Engineer: The target is NADH dehydrogenase [ubiquinone] 1 alpha subcomplex subunit 5, from Theria: MAGVLKKTTGLVGLAVCETPRERLRLLYSKILDALEFMPSNAAYRKYTEQITNERLNVVKEETDLQKLEDKLQAGQLEEVILQAENELSLARKMLTWKPWEPLVEEPPANQWKWPL

The starting binder is a nanobody, numbered sequentially along its chain: QVQLVETGGGLVQAGGSLRLSCAASGRASNILFMAWFRQAPGTEREFVALITKDGRTFYADSVKGRFVISRDNDKNMAYLQMNSLKSEDTAIYYCGAMKMRTYDDYSDDGGNIYWGQGTQVTVSS

Backbone model:
């Protein structure tokens, strides 16, 4: 495994990806493609499109894998790949369910409560 | 294997409120989202609301502004606060959940949704 960032992720069931930038570019592109089928004012599309574009831009601009991990601040790149795969799954479910809500001008105070 | 149990349904007057609860048990760690659907007699199951593990919420247009979904990660619970209820809200309400793939769990349900048995909500005019 010479020439890759690491030999193992240290996590059971999570193998090192030899091409994590290309995998992420593909996954983020697929998410954006799915979002294009949603109305432009759908809340899910607006929020997810913003975050996905921001991360895609970082992936496109940062070629150093360690710096990329540091900038994304979401764990190892292989963990970020899992997060992107899970988001793609959600986006495809949302396309099936079509919950399309307009952009909320002033949401209820408790709409974004975080029960951690 | 995730098991979901809904509670909190019942009879309520139009304009009233109810709070539904959904308890997840079994292998309930790492749930990507929990959601509420509803089905009235003679209709297809309708999406109501969804909350992701990271707390993002999404609603069907028909309930936006009246319903609030929330989640208690410590208890593996999702809640649906239903306000300003209308007769059109009468339905069986189902809780659904989908697990996320994680590095700790090789089990991947392939995007399957776990469903509860449902709880009846009846809104009288």
């Amino acid at each position: 495994m010479a020439g890759v960032l690491k030999k193992t992720t240290g996590l059971v069931g999570l193998a090192v990806c030899e091409t994590p930038r290309e995998r992420l570019r593909l996954l983020y592109s697929k998410i954006l493609d799915a979002l294009e089928f949603m109305p432009s004012n759908a809340a899910y599309r607006k929020y997810t499109e913003q975050i996905t574009n921001e991360r895609l831009n970082v992936v496109k601009e940062e070629t150093d894998l360690q710096k990329l991990e540091d900038k994304l601040q979401a764990g190892q790149l292989e963990e970020v790949i899992l997060q992107a795969e899970n988001e793609l799954s959600l986006a495809r479910k949302m396309l099936t369910w079509k919950p399309w809500e307009p952009l909320v001008e002033e949401p209820p105070a408790n709409q974004w409560k975080w029960p951690l | 294997q995730v098991q979901l149990v809904e509670t909190g349904g019942g009879l309520v007057q139009a304009g009233g409120s109810l709070r539904l609860s959904c308890a997840a048990s079994g292998r309930a760690s790492n749930i990507l989202f929990m959601a509420w659907f509803r089905q009235a007699p003679g209709t297809e199951r309708e999406f109501v609301a969804l909350i992701t593990k990271d707390g993002r919420t999404f609603y069907a247009d028909s309930v936006k502004g009246r319903f609030v979904i929330s989640r208690d990660n410590d208890k593996n619970m999702a809640y649906l606060q239903m306000n300003s209820l209308k007769s059109e809200d009468t339905a069986i309400y189902y809780c659904g959940a989908m697990k996320m793939r994680t590095y700790d769990d090789y089990s991947d349900d392939g995007g399957n949704i776990y469903w509860g048995q449902g709880t009846q909500v009846t809104v009288s005019s």

Where does it sit?

Analyst: Mainly on a helical face running from target L82 to W97. Binder F33, F37, F47, L50 and I113 gather around target W97, while CDR3 reaches across to target residues 11 to 14. The structures and the effect of every mutation are computed predictions, not measurements.

Engineer: With Y59->E in CDR2, is the complex more or less stable?

Analyst: About equally stable, by prediction. The tyrosine's backbone hydrogen-bonds to target E101, whereas the glutamate only grazes target P99 in a shifted pose. That bond seems dispensable. The starting design remains the parent sequence.

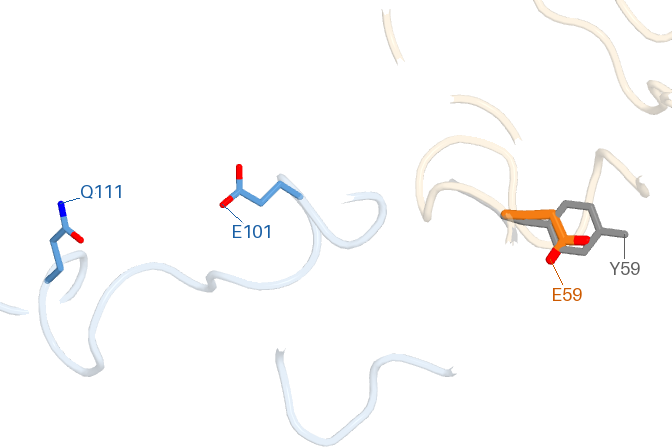
Y59->E near target E101 and Q111, with the old side chain gray, the new one orange and target residues blue. The close-ups each come from a single predicted structure, whose polar contacts are dashed; only those that persist from model to model count as bonds in the text.

Engineer: How is binding affected by L32->I/Y106->P?

Analyst: Negatively, in the prediction, so the parent sequence stays. In CDR1, isoleucine still rests against target N86. In CDR3, proline loses the tyrosine's packing on target V12 and G13 and its hydrogen bond to the G13 backbone. The pose moves, bringing binder M98 onto target S89 and binder I113 onto target K93, apparently without compensating. Either mutation could be responsible.

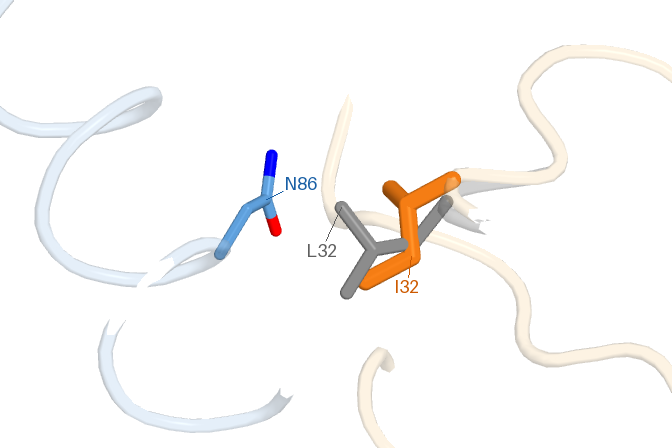
L32->I beside target N86, with the old binder laid onto the new pose.

Engineer: Does T52->N/G55->R make a better or a worse binder?

Analyst: A far worse one is predicted, and it is dropped. These CDR2 positions have little contact to lose: T52 skims target L90, and G55 has no steady partner. The mutant cannot be placed reliably. Replacing glycine may strain the turn, but the contacts don't explain the result.

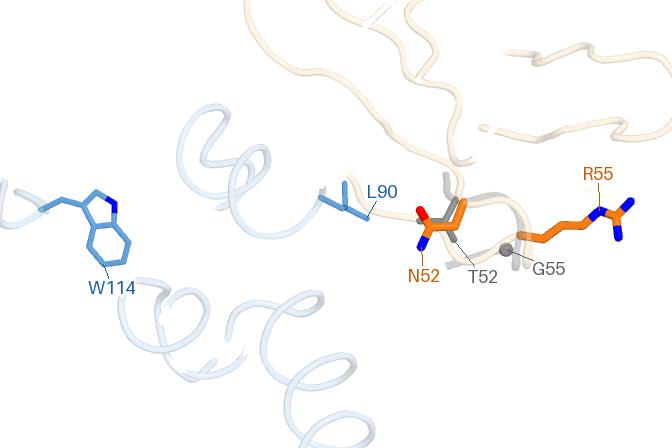
T52->N/G55->R with target L90 and W114.

Engineer: Would T102->Y in CDR3 raise or lower the stability of the complex?

Analyst: Predicted stability is about the same. Threonine and tyrosine both just brush target L82, so the ring appears to find nothing more to grip. The parent sequence is unchanged.

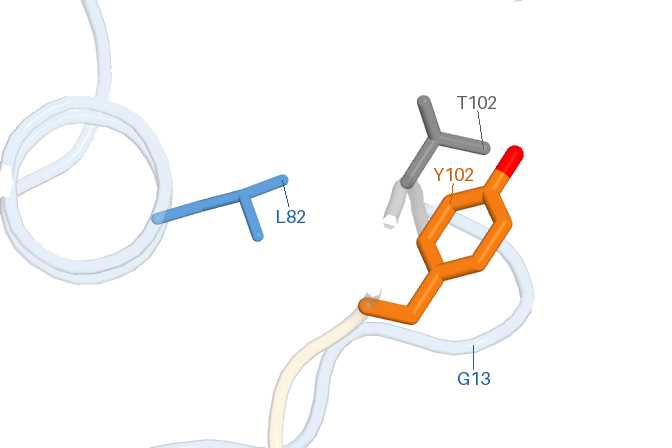
T102->Y near target G13 and L82, with the old binder laid onto the new pose.

Engineer: What does T57->N/T102->S do to binding?

Analyst: Very little, as modelled, and neither mutation is kept. In CDR2, T57 grazes target E101 and Q111, and asparagine grazes only E101. Serine at 102 loses the faint touch on target L82, while a shift brings binder I113 against target K93. Both mutated positions look peripheral.

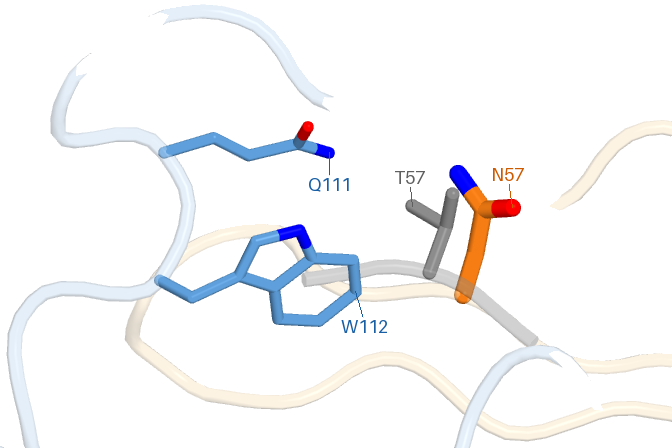
T57->N near target Q111 and W112.

Engineer: Is R56->K/Y59->A, both in CDR2, a better or a worse binder?

Analyst: A worse one, by prediction, so it is set aside. R56 forms a salt bridge with target E87, but lysine lies against target Y47 instead. A59 loses the backbone bond to target E101 and just reaches P99. The pose shifts, again putting binder I113 on target K93. Since Y59->E gives up the same bond harmlessly, I suspect the salt bridge: lysine keeps the charge but lacks arginine's reach and paired hydrogen bonds.

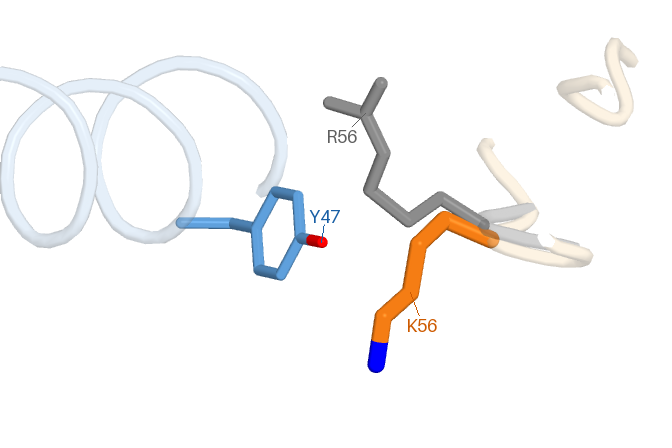
R56->K beside target Y47, with the old binder laid onto the new pose.

Engineer: If R101->K goes into CDR3, is the complex more or less stable?

Analyst: More stable, the prediction says, and this mutant becomes the parent sequence. Lysine keeps the arginine's salt bridge with target E85 and backbone hydrogen bond to target N86, but gives up packing on target L82. The pose shifts, so the slimmer side chain may let the loop settle better. The contacts alone don't account for the gain.

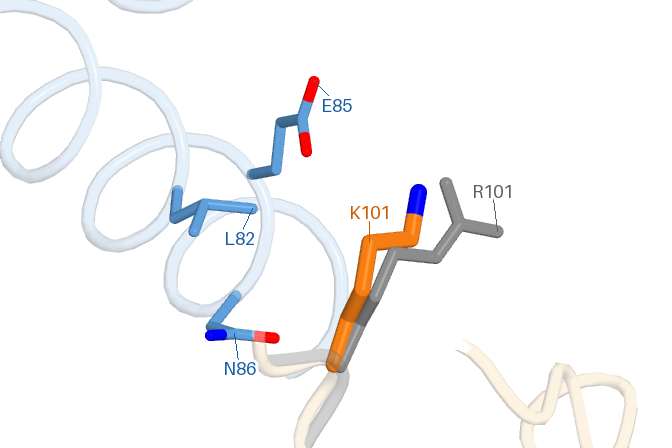
R101->K with target L82, E85 and N86, the old binder laid onto the new pose.

Engineer: How does G111->D in CDR3 affect binding?

Analyst: Very negatively, as computed, and the parent sequence stays. The glycine's backbone hydrogen-bonds to target K93, while the mutant has no dependable pose. A charged side chain may be hard to fit with the loop arranged as it is in this parent, though that is a guess.

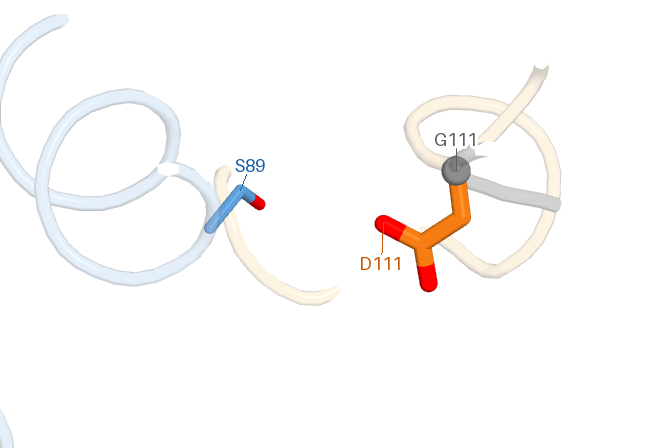
G111->D near target S89, with the mutant laid onto the earlier design's pose.

Engineer: Better or worse with L50->T/Y103->F?

Analyst: Neither. Predicted binding stays comparable, and the pair isn't adopted. In CDR2, L50 packs against target L90 and W97, and threonine keeps only W97. In CDR3, Y103 now leans on target L14, while phenylalanine reaches L11 too. A small loss and a small gain may cancel, or both may be unimportant.

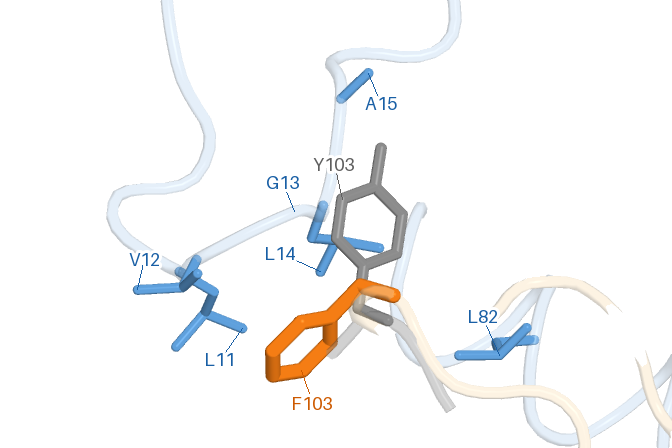
Y103->F among target L11, V12, G13, L14, A15 and L82.

Engineer: Does L50->A/F58->Y make the complex more or less stable?

Analyst: Much less stable in the prediction, with no reliable placement, so it is discarded. In the parent sequence, L50 covers target L90 and W97, and F58, also in CDR2, sits on target Y44 and M94. Alanine may leave a hollow, and tyrosine may push a hydroxyl into a largely nonpolar patch. The two effects can't be separated.

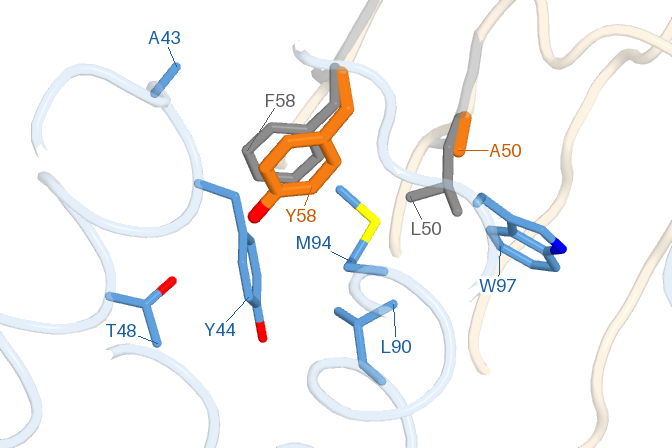
L50->A/F58->Y laid onto the earlier design's pose, with target A43, Y44, T48, L90, M94 and W97.

Engineer: How does binding respond to L32->V?

Analyst: Negatively, by prediction, and leucine stays. It packs against target N86, whereas valine holds no steady contact. The pose moves, and binder K101 loses its salt bridge with target E85. Valine is probably too short to brace CDR1 against the helix.

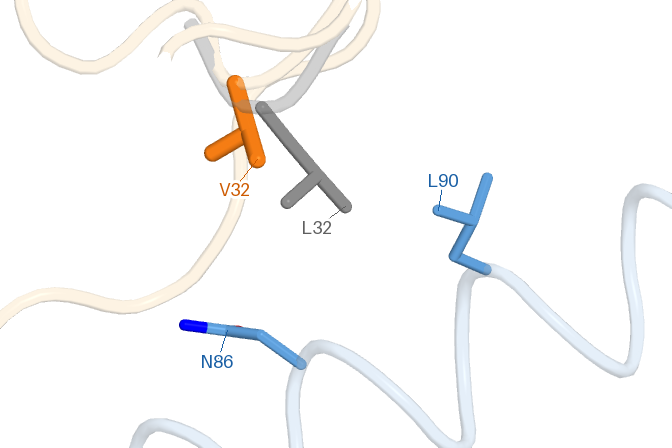
L32->V near target N86 and L90.

Engineer: And does L32->M/I113->Q give a better or a worse binder?

Analyst: A much worse one is expected, so the parent sequence holds. L32 rests on target N86 and I113, in CDR3, on target W97, but the mutant's pose is too uncertain to show what replaces them. Polar glutamine plausibly suits the tryptophan's ring poorly, although methionine could share the blame.

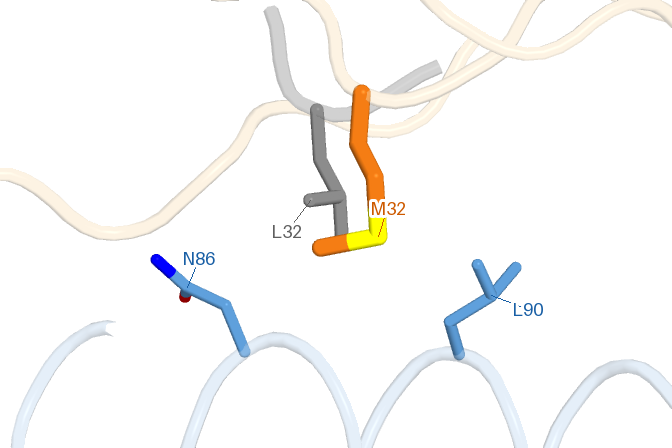
L32->M with target N86 and L90.

Engineer: With M98->H/G111->W in CDR3, does stability rise or fall?

Analyst: Predicted stability falls, and neither is carried forward. Histidine packs on target K93 as methionine does. Tryptophan, however, loses the glycine's backbone hydrogen bond to K93 and hardly meets that residue. Its bulk may hold the loop away, but histidine isn't cleared.

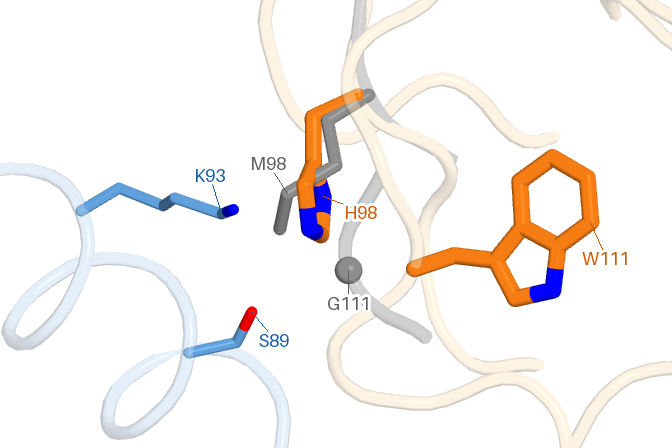
M98->H/G111->W with target S89 and K93, the old binder laid onto the new pose.

Engineer: How is binding affected by Y59->D/D104->L?

Analyst: It isn't, really, in the prediction. In this parent sequence Y59 only skims target P99, as does aspartate. At 104 in CDR3, aspartate and leucine alike graze target V12. Such marginal contacts seem indifferent to charge, and the parent stays.

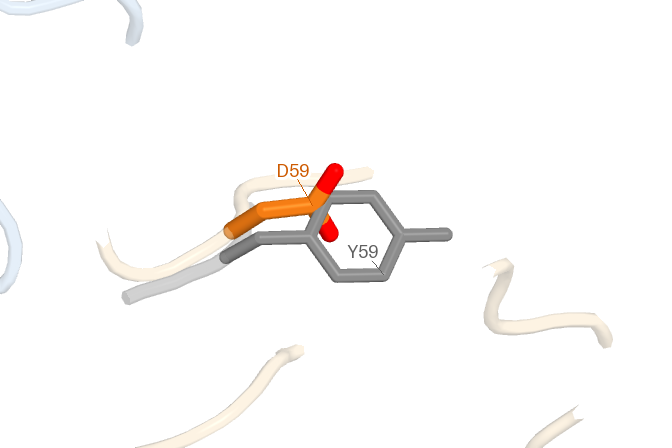
Y59->D, with no target residue close enough to be drawn.

Engineer: Is L32->F/F58->W a better or a worse binder?

Analyst: A better one, as predicted, and it becomes the parent sequence. F32 keeps the leucine's contact with target N86 and adds L90. W58 keeps target Y44 and M94 and adds A43 and Y47. The pose shifts, and binder D61, in the framework, gains a backbone-to-backbone hydrogen bond with target P99. Both larger rings appear to cover available surface, though neither can take the credit alone.

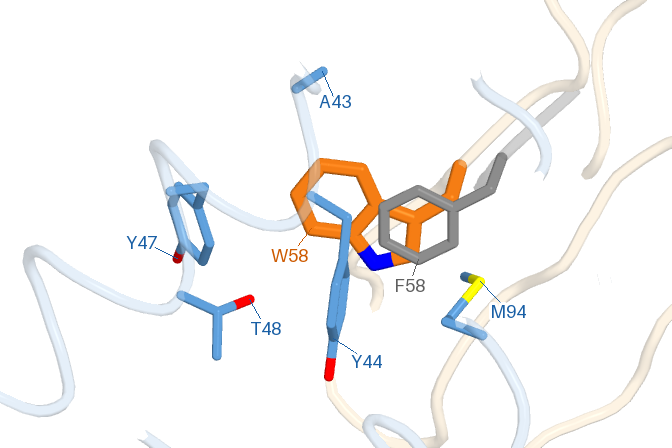
F58->W among target A43, Y44, Y47, T48 and M94.

Engineer: If Y103->R/G111->D goes in, is the complex more or less stable?

Analyst: More stable, by prediction, so both are kept. Y103 only grazes target L11 by now, while arginine lies loosely near target Q76, E78, E79 and L82, where its charge may suit the glutamates. D111 retains the backbone bond to target K93 and adds a hydrogen bond to target S89. In the shifted pose, binder F47, K101 and Y106 gain packing on target M94, N86 and E85, respectively. G111->D alone is predicted to be very damaging in the earlier parent, so its effect apparently depends on R103, the new aromatics or both.

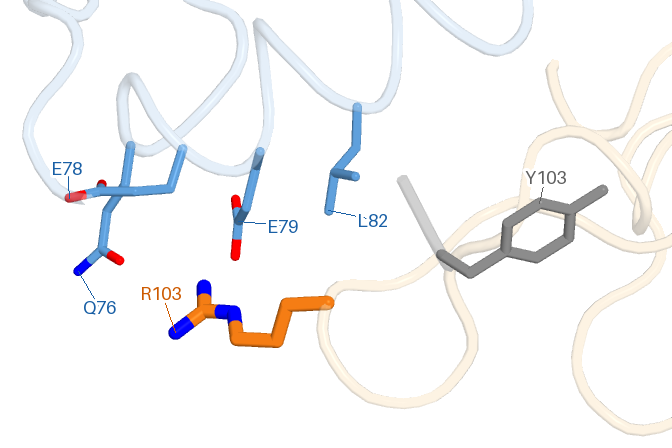
Y103->R near target Q76, E78, E79 and L82, with the old binder laid onto the new pose.

Engineer: Which design is best overall?

Analyst: That last mutant, which carries L32->F/F58->W/R101->K/Y103->R/G111->D. It is predicted to bind far better than the start, with a confidently modelled interface: QVQLVETGGGLVQAGGSLRLSCAASGRASNIFFMAWFRQAPGTEREFVALITKDGRTWYADSVKGRFVISRDNDKNMAYLQMNSLKSEDTAIYYCGAMKMKTRDDYSDDGDNIYWGQGTQVTVSS

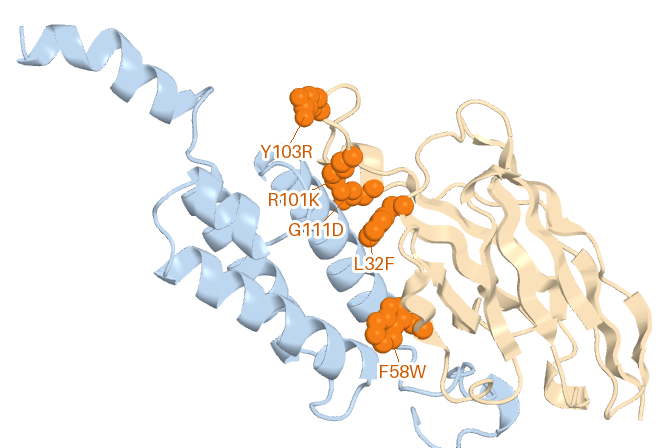
The whole final complex, target pale blue and binder pale orange, with side chains that differ from the start as orange spheres.

Engineer: So what does this target want from a binder?

Analyst: The predictions favor hydrophobic cover over target L90, M94 and W97, supplied by binder F33, F37, F47, L50 and I113. They also favor large aromatics on either side: phenylalanine at binder 32 against target N86 and L90, and tryptophan at binder 58 against target A43, Y44, Y47 and M94.

For polar contacts, they favor arginine at binder 56, paired with target E87, and backbone hydrogen bonds from binder 61, 101 and 111 to target P99, N86 and K93. Lysine is preferred at binder 101, where it ends up bonding to target S89 instead of bridging to E85. Aspartate at 111 also reaches S89, but is favored only in the final combination, with arginine at 103. Binder 57, 59, 102 and 104 look tolerant, with little to gain.

They argue against valine at binder 32 and against adding aspartate at 111 without the supporting changes. With less certainty, because these come in pairs, they also disfavor alanine at 50, tyrosine at 58, lysine at 56, proline at 106, tryptophan at 111, glutamine at 113, and asparagine at 52 with arginine at 55.